Student: The target is a bacterial protein with a Phage-Barnase-EndoU-ColicinE5/D-RelE like nuclease 3 domain: MHESVLSRNGVPIRLTDERWAHITEEHCELAGMRLEALETVSNPSRILAGGDGELLAVREISANKHLVVVYREFENDGFIITAFLTSKTKSLNGRTQLWPS

The starting antibody Fv, numbered sequentially along each chain, is: VH: EVQLQESGPSLVKPSQTLSLTCSVTGDSVTNQFVSWIRKFPGNKLEYMGYIGYTGRTNYHPSLKSRISITRDTSKNQYYLQLNSVTTEDTATYYCASLQNGVWGAGTTVTVSS VL: DIVLTQSPATLSVTPGDSVSLSCRASQSVSFNLHWYQQKSHESPRLLIKYASTLLSGIPSRFSGSGSGTDFTLSINSVETEDFGMYFCQQQYSTPFTFGGGTKLEIK

Predicted complex (target, then binder):
Amino acid sequence: MHESVLSRNGVPIRLTDERWAHITEEHCELAGMRLEALETVSNPSRILAGGDGELLAVREISANKHLVVVYREFENDGFIITAFLTSKTKSLNGRTQLWPS
Amino acid sequence: EVQLQESGPSLVKPSQTLSLTCSVTGDSVTNQFVSWIRKFPGNKLEYMGYIGYTGRTNYHPSLKSRISITRDTSKNQYYLQLNSVTTEDTATYYCASLQNGVWGAGTTVTVSS
Amino acid sequence: DIVLTQSPATLSVTPGDSVSLSCRASQSVSFNLHWYQQKSHESPRLLIKYASTLLSGIPSRFSGSGSGTDFTLSINSVETEDFGMYFCQQQYSTPFTFGGGTKLEIK
Repeated sequence: MHESVLSRNGVPIRLTDERWAHITEEHCELAGMRLEALETVSNPSRILAGGDGELLAVREISANKHLVVVYREFENDGFIITAFLTSKTKSLNGRTQLWPS
Repeated sequence: EVQLQESGPSLVKPSQTLSLTCSVTGDSVTNQFVSWIRKFPGNKLEYMGYIGYTGRTNYHPSLKSRISITRDTSKNQYYLQLNSVTTEDTATYYCASLQNGVWGAGTTVTVSS
Repeated sequence: DIVLTQSPATLSVTPGDSVSLSCRASQSVSFNLHWYQQKSHESPRLLIKYASTLLSGIPSRFSGSGSGTDFTLSINSVETEDFGMYFCQQQYSTPFTFGGGTKLEIK
């Protein structure tokens, strides 16, 4: 079973139960935040360029707390790679912003 | 709030090209993903295709040989072209932001000689 | 293409009745199934996204359930303004598809 959302580029972005389990093992603070991660991909405040063609969807979920979801788009498919919470925006602000442009 | 409105001819002759415009307006215009959908007589809805924020397009396979979706981001306008129309292309045409569930009012196009 | 089959095609009810509308997908669409209402001479109106999330401003008598291949839209105590067409739509895989619709009409 997996869930998916449309990215801002109209691409279905998938998240499997297995991938979510791995993400929460590395980032335990995300427990219970699966839907917030999916919503961040479909409804981010901004999209930043990652390394190797990755995309970073960013959404402020509370004051100075940002949910960052790392995902990849292919022709008609995509998937979430990882996600994390951060209060430090310095490295994010240094990345190329892809949307809004 | 985002608003979409379709415009174009209401009558097109068979074998011609149907050309429609979707004008996007609103307070916070961040809608860079626009879909075209049509409703046939008899209430059947068909997704036609989309254009995303990079200009990337996706077309329904049954239309791929004759459809084109383009845009002018400076005008917030999105365009549908459907080549070589037949009477079977008679429908109400909508543009929509499917992520937000916001649709234009629709424009009815009749294909008739 | 993922085929969405809606049943019944027509549902004749009296205001105050509770109803359930079915949408069945030919293959799993996970939770990426959305419900629209369309009244005569109007554009479609999104009621429910992702199977069960009610949009702001939609009356609480509407609810959605299901995942995978079987989905239900429920209307508890139908009101006169609820009569019209109801469509399900999947955004799991392109091409995106719609169900054939259920007409909710007054008995």

Where do they meet?

Tutor: The light chain lies along the target's N-terminus, from His2 into the strand through Leu6. The heavy chain covers the target's Arg8–Gly10 turn and reaches Glu75 and Trp99. All structures here are computed, and each effect comes from comparing predicted interfaces rather than from measurement.

Student: Light Tyr92 packs against target His2 and hydrogen-bonds to it. With p.Tyr92Gln, what happens to binding?

Tutor: Predicted binding decreases, and no reliable pose emerges. Glutamine can hydrogen-bond, but probably cannot replace the ring's broad surface.

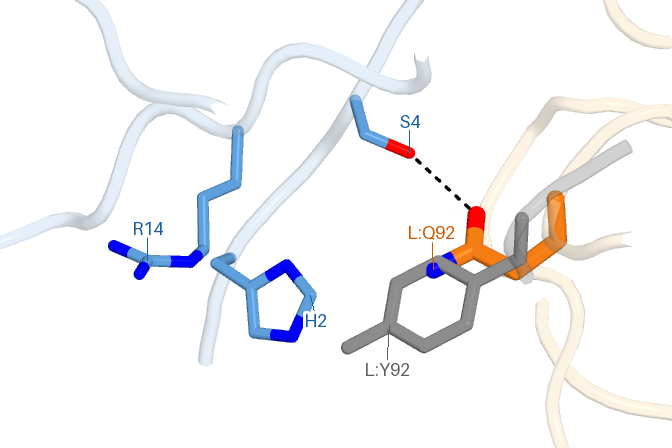
Light p.Tyr92Gln near target His2, Ser4 and Arg14, with the old side chain gray, the new one orange and target residues blue. Each close-up shows one of several predicted models, with close polar atoms joined by dashes; the discussion ignores those that don't recur across predictions.

Student: Take light p.Tyr92Trp with heavy p.Gly52Leu, where the glycine only grazes target Arg8 and Asn9. Is this mutant predicted to bind more strongly than the parent sequence?

Tutor: No, much more weakly, with an uncertain placement. Both changes add bulk and might crowd the interface, but their effects cannot be separated.

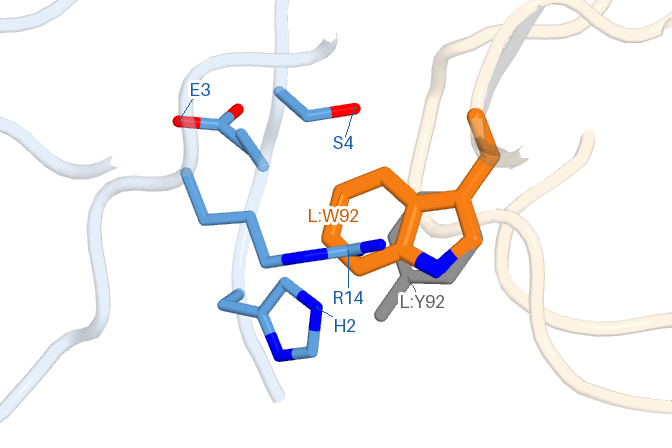
Light p.Tyr92Trp, laid onto the parent's pose, near target His2, Glu3, Ser4 and Arg14.

Student: Light Asn32 hydrogen-bonds to both the backbone and side chain of target Ser4. Would p.Asn32Arg help or hurt?

Tutor: It is predicted to hurt badly, leaving no trustworthy pose. Arginine is probably too long for a position so close to the target's strand.

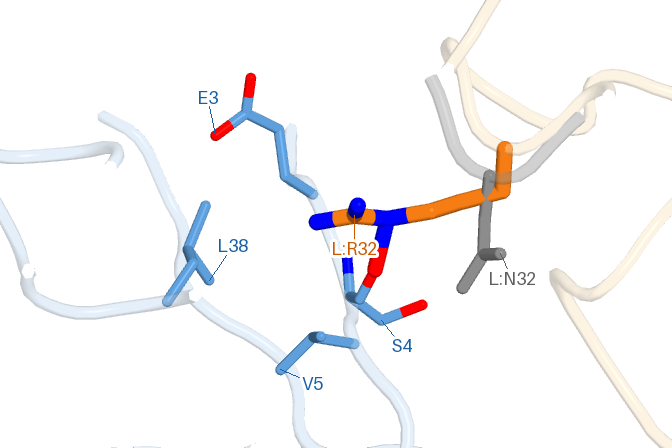
Light p.Asn32Arg near target Glu3, Ser4, Val5 and Leu38.

Student: Does p.Asn32Gly, at that same light position, outperform the parent sequence?

Tutor: No, it is predicted to underperform severely, again without a dependable pose. Glycine has no side chain to bond with target Ser4, and may also loosen the loop.

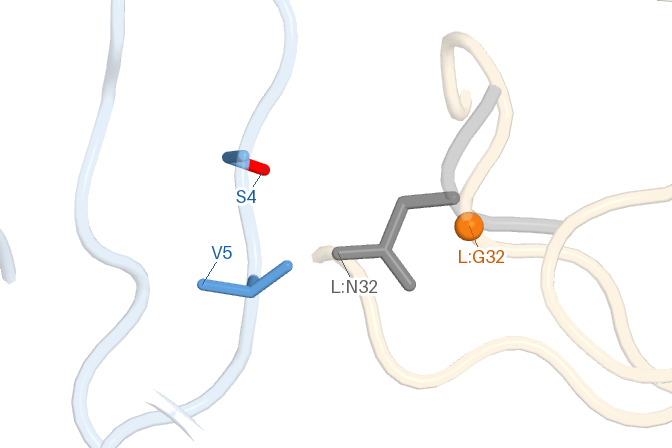
Light p.Asn32Gly near target Ser4 and Val5.

Student: Heavy Thr54 rests against target Asn9 and hydrogen-bonds to it through backbone and side chain. What does p.Thr54Glu do to binding?

Tutor: Predicted binding falls sharply, and the placement is unclear. Glutamate likely disrupts a short, snug polar contact, and its charge may be unwelcome near target Glu73.

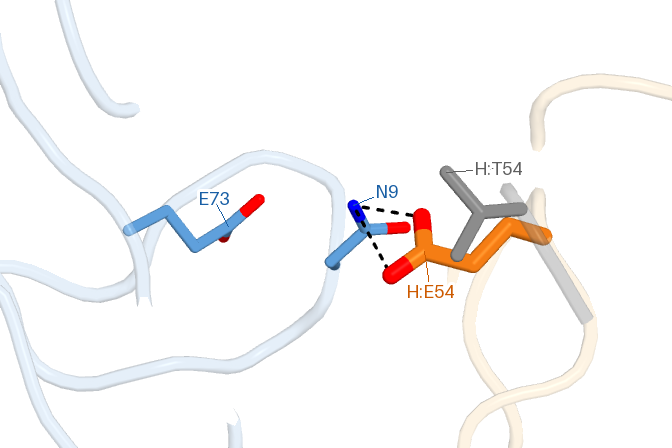
Heavy p.Thr54Glu near target Asn9 and Glu73.

Student: Heavy Asn100 has no lasting target contact, while light Phe31 packs against target Glu3. Is a mutant with heavy p.Asn100Asp and light p.Phe31Tyr a stronger binder?

Tutor: Yes, it is predicted to be much stronger, and becomes the parent sequence. Heavy Asp100 forms a salt bridge with target Arg8, and light Tyr31 touches target Met1 as well as Glu3. Charge pairing and wider packing could both contribute; neither change is tested alone.

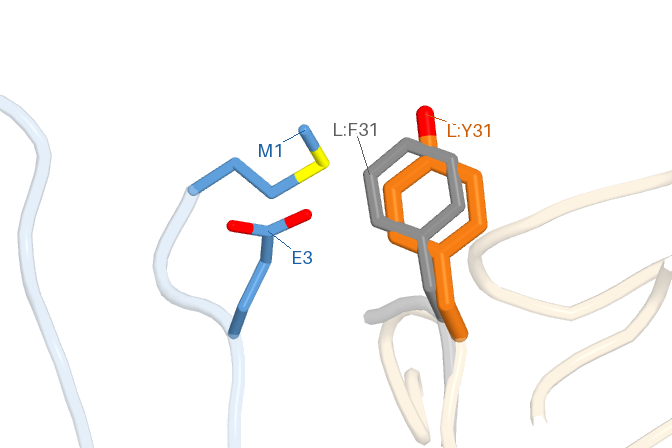
Light p.Phe31Tyr beside target Met1 and Glu3.

Student: Heavy Thr30 just brushes target Arg8 and Trp99. Would p.Thr30Ile help or hurt?

Tutor: Neither, really, in the prediction, so the parent sequence stays. Isoleucine only skims target Trp99, probably burying too little surface to matter. Elsewhere, light Asn32 loses its bond to the target's Ser4 backbone.

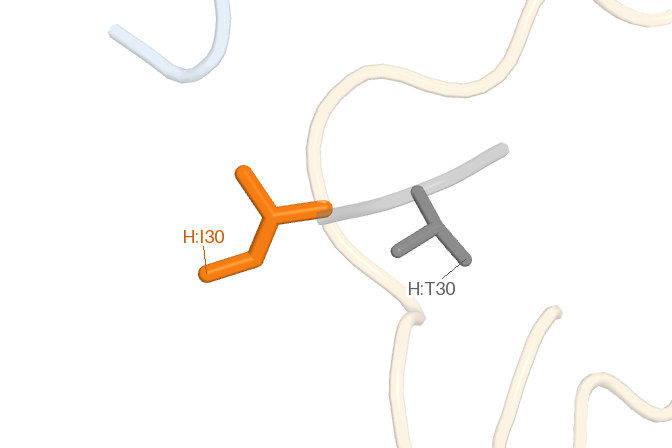
Heavy p.Thr30Ile, with the parent laid onto the new pose and no target residue close enough to draw.

Student: Heavy Tyr53 nestles against target Arg8, Asn9, Ile47, Leu98 and Trp99, and its backbone bonds to Asn9. Does p.Tyr53Leu outperform the parent sequence?

Tutor: No, predicted binding is far poorer, with no convincing pose. Leucine is hydrophobic, but seemingly lacks the reach and flat face needed to span those residues.

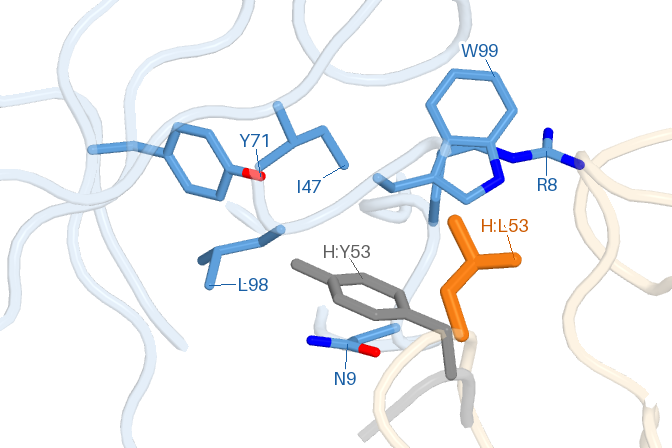
Heavy p.Tyr53Leu among target Arg8, Asn9, Ile47, Tyr71, Leu98 and Trp99.

Student: Suppose that tyrosine undergoes p.Tyr53Thr while heavy p.Asp100Asn removes the charge paired with target Arg8. What happens?

Tutor: Binding is expected to drop steeply, and the pose is unresolved. Losing the ring and losing the salt bridge could each be costly, but their shares are unknown.

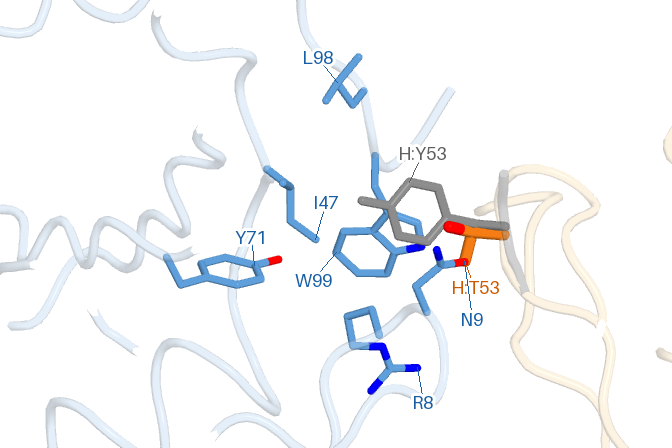
Heavy p.Tyr53Thr, laid onto the parent's pose, among target Arg8, Asn9, Ile47, Tyr71, Leu98 and Trp99.

Student: Light Ser30 bonds to the target's His2 backbone, and light Tyr92 now packs and bonds with target His2 and Arg14. Is p.Ser30Phe with p.Tyr92Leu a stronger binder?

Tutor: No, far weaker by prediction. Light Phe30 lies against target Met1, His2 and Glu3, and light Leu92 against Ser4, but both positions lose their hydrogen bonds. Light Asn32 also loses one to target Ser4, and heavy Tyr53 leaves target Leu98. The new packing apparently cannot compensate, though neither change can be singled out.

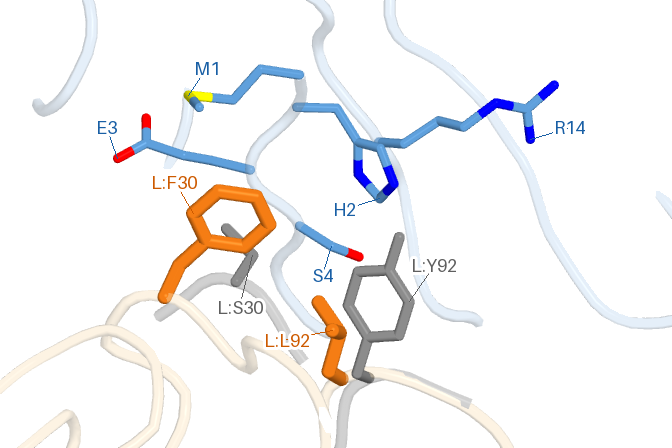
Light p.Ser30Phe and p.Tyr92Leu near target Met1, His2, Glu3, Ser4 and Arg14.

Student: Light Asn32 still has its bonds to target Ser4 in the parent sequence. Would p.Asn32Ser help or hurt?

Tutor: It is predicted to help, and this mutant becomes the parent sequence. Serine keeps the bond to the target's Ser4 backbone. Heavy Asn31 gains packing against target Trp99 and heavy Arg56 bonds to the target's Phe74 backbone, while light Tyr92 leaves target His2. Considering arginine and glycine too, this position seems to favor a compact side chain that can still hydrogen-bond.

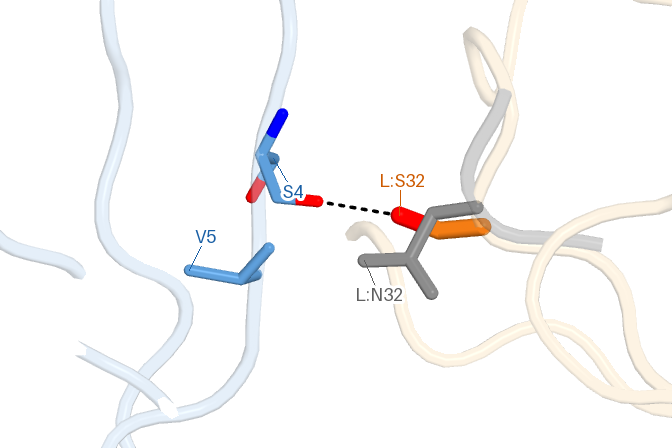
Light p.Asn32Ser near target Ser4 and Val5.

Student: Light Tyr92 now rests against target Ser4 and Arg14, its backbone bonding to Arg14. Does p.Tyr92Ser outperform the parent sequence?

Tutor: No, it underperforms in the prediction. The backbone bond survives but the packing goes. New bonds from heavy Asn58 to target Asn76 and light Ser32 to target Ser4 do not make up for it, suggesting that the ring matters.

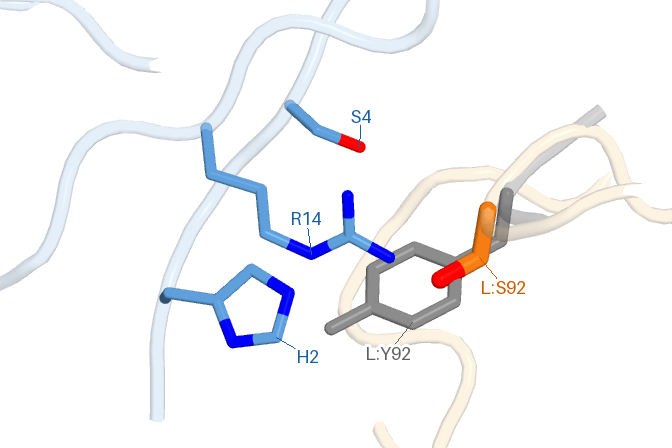
Light p.Tyr92Ser near target His2, Ser4 and Arg14.

Student: Heavy Phe33 covers target Leu6, Asn9 and Gly10. How does binding respond to p.Phe33Pro?

Tutor: Predicted binding decreases. Proline touches target Arg8, Asn9 and Gly10 but misses Leu6, and that lost hydrophobic contact may be the cost. Heavy Arg56 also shifts, trading contacts with target Asn9, Val11 and Glu75 for a salt bridge to Glu73.

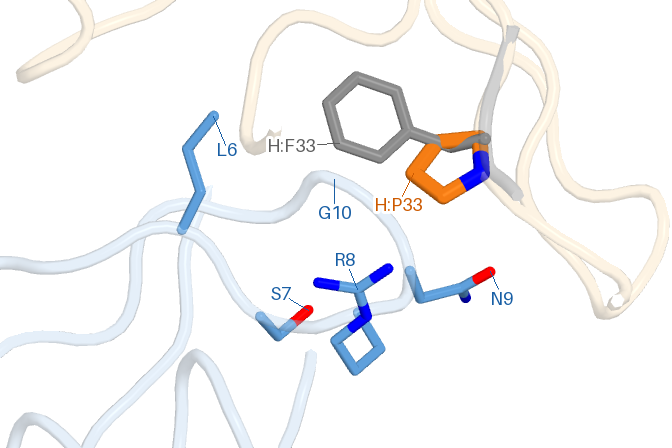
Heavy p.Phe33Pro beside target Leu6 through Gly10.

Student: Heavy Gln32 only grazes target Arg8 at this point. Is heavy p.Gln32Asn together with p.Phe33Pro stronger than the parent sequence?

Tutor: No, it is modelled as weaker. Heavy Asn32 bonds to target Arg8, but the proline again misses Leu6. Heavy Gln99 loses bonds to target Arg8 and the Leu6 and Ser42 backbones, while gaining Leu6 packing and a Ser7 backbone bond. The asparagine does not appear to rescue the proline.

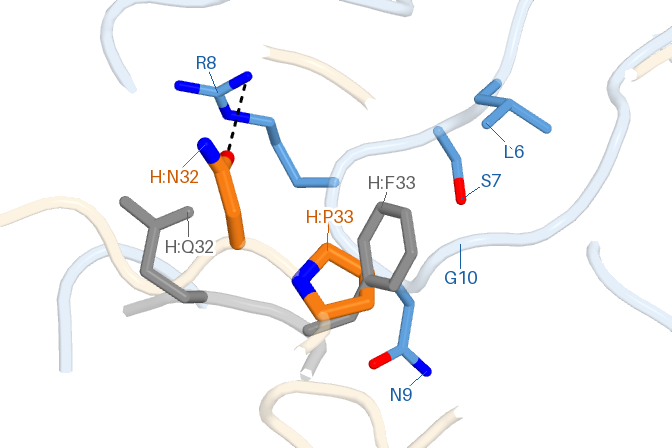
Heavy p.Gln32Asn and p.Phe33Pro beside target Leu6 through Gly10.

Student: Light Tyr50 lies against target Val5 and bonds to the Leu6 backbone. Would p.Tyr50Trp help or hurt?

Tutor: It hurts predicted binding greatly. Tryptophan spreads over target His2, Ser4 and Val5 but loses the backbone bond, and light Tyr92 stops packing against target Ser4. A well-placed hydroxyl seems worth more here than a larger ring.

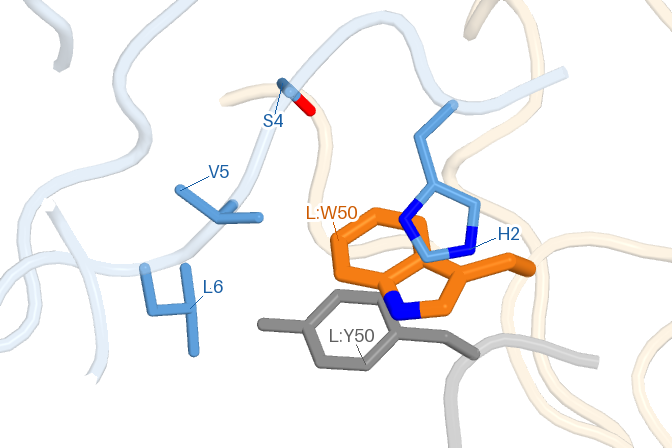
Light p.Tyr50Trp near target His2, Ser4, Val5 and Leu6.

Student: Heavy Thr57 makes no persistent contact with the target. Does p.Thr57Ile outperform the parent sequence?

Tutor: Yes, it is predicted to, and it is kept. Isoleucine makes no steady contact either. Heavy Thr30 and Asn31 gain bonds to target Ser101, while Asn31 stops packing against target Trp99. The effect may be indirect; local contacts do not explain it.

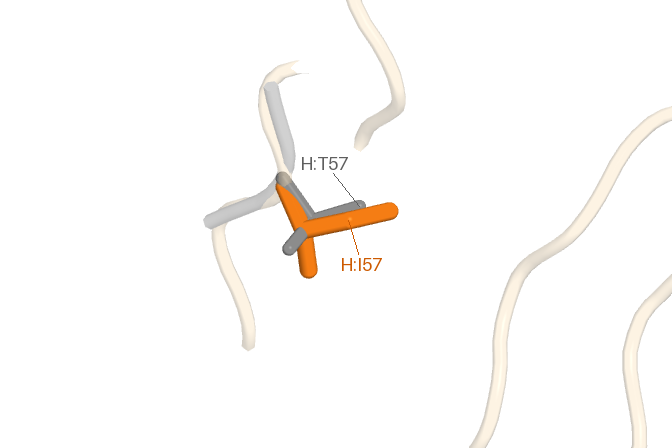
Heavy p.Thr57Ile, with no target residue close enough to draw.

Student: Which design is best overall?

Tutor: That last mutant, carrying heavy p.Thr57Ile and p.Asn100Asp with light p.Phe31Tyr and p.Asn32Ser. It has a confidently modelled interface and is predicted to bind far better than the start: VH: EVQLQESGPSLVKPSQTLSLTCSVTGDSVTNQFVSWIRKFPGNKLEYMGYIGYTGRINYHPSLKSRISITRDTSKNQYYLQLNSVTTEDTATYYCASLQDGVWGAGTTVTVSS VL: DIVLTQSPATLSVTPGDSVSLSCRASQSVSYSLHWYQQKSHESPRLLIKYASTLLSGIPSRFSGSGSGTDFTLSINSVETEDFGMYFCQQQYSTPFTFGGGTKLEIK

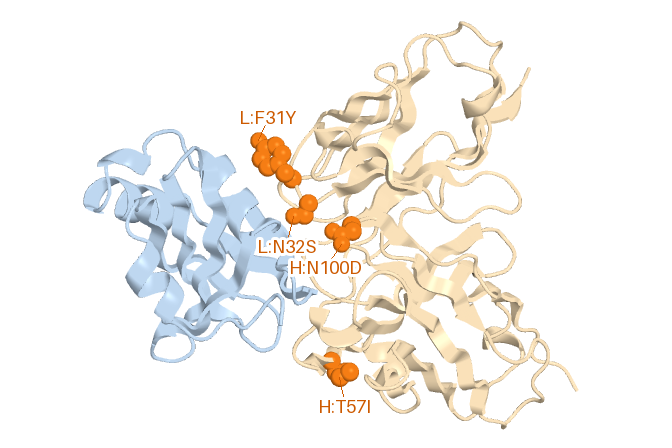
The final complex, with the target pale blue, the binder pale orange and side chains that differ from the start as orange spheres.

Student: So what does this target want from a binder?

Tutor: Around the target's Arg8–Gly10 turn, the predictions favor aromatic cover from heavy Phe33 and Tyr53, and a short polar side chain, heavy Thr54, against Asn9. Target Arg8 is met by heavy Gln99 and the negative charge of heavy Asp100, though that aspartate's benefit is seen only together with light Tyr31.

Along the target's N-terminal strand, they favor hydroxyls that bond to its backbone: light Ser30 to His2, light Ser32 to Ser4 and light Tyr50 to Leu6. Light Tyr92 supplies a ring against target Ser4 and Arg14. Heavy Ile57 is favored without direct contact.

They disfavor shrinking the rings at heavy 33, heavy 53 or light 92, placing long charged side chains at light 32 or heavy 54, stripping light 32 to glycine, and trading hydrogen bonds along the strand for bulk.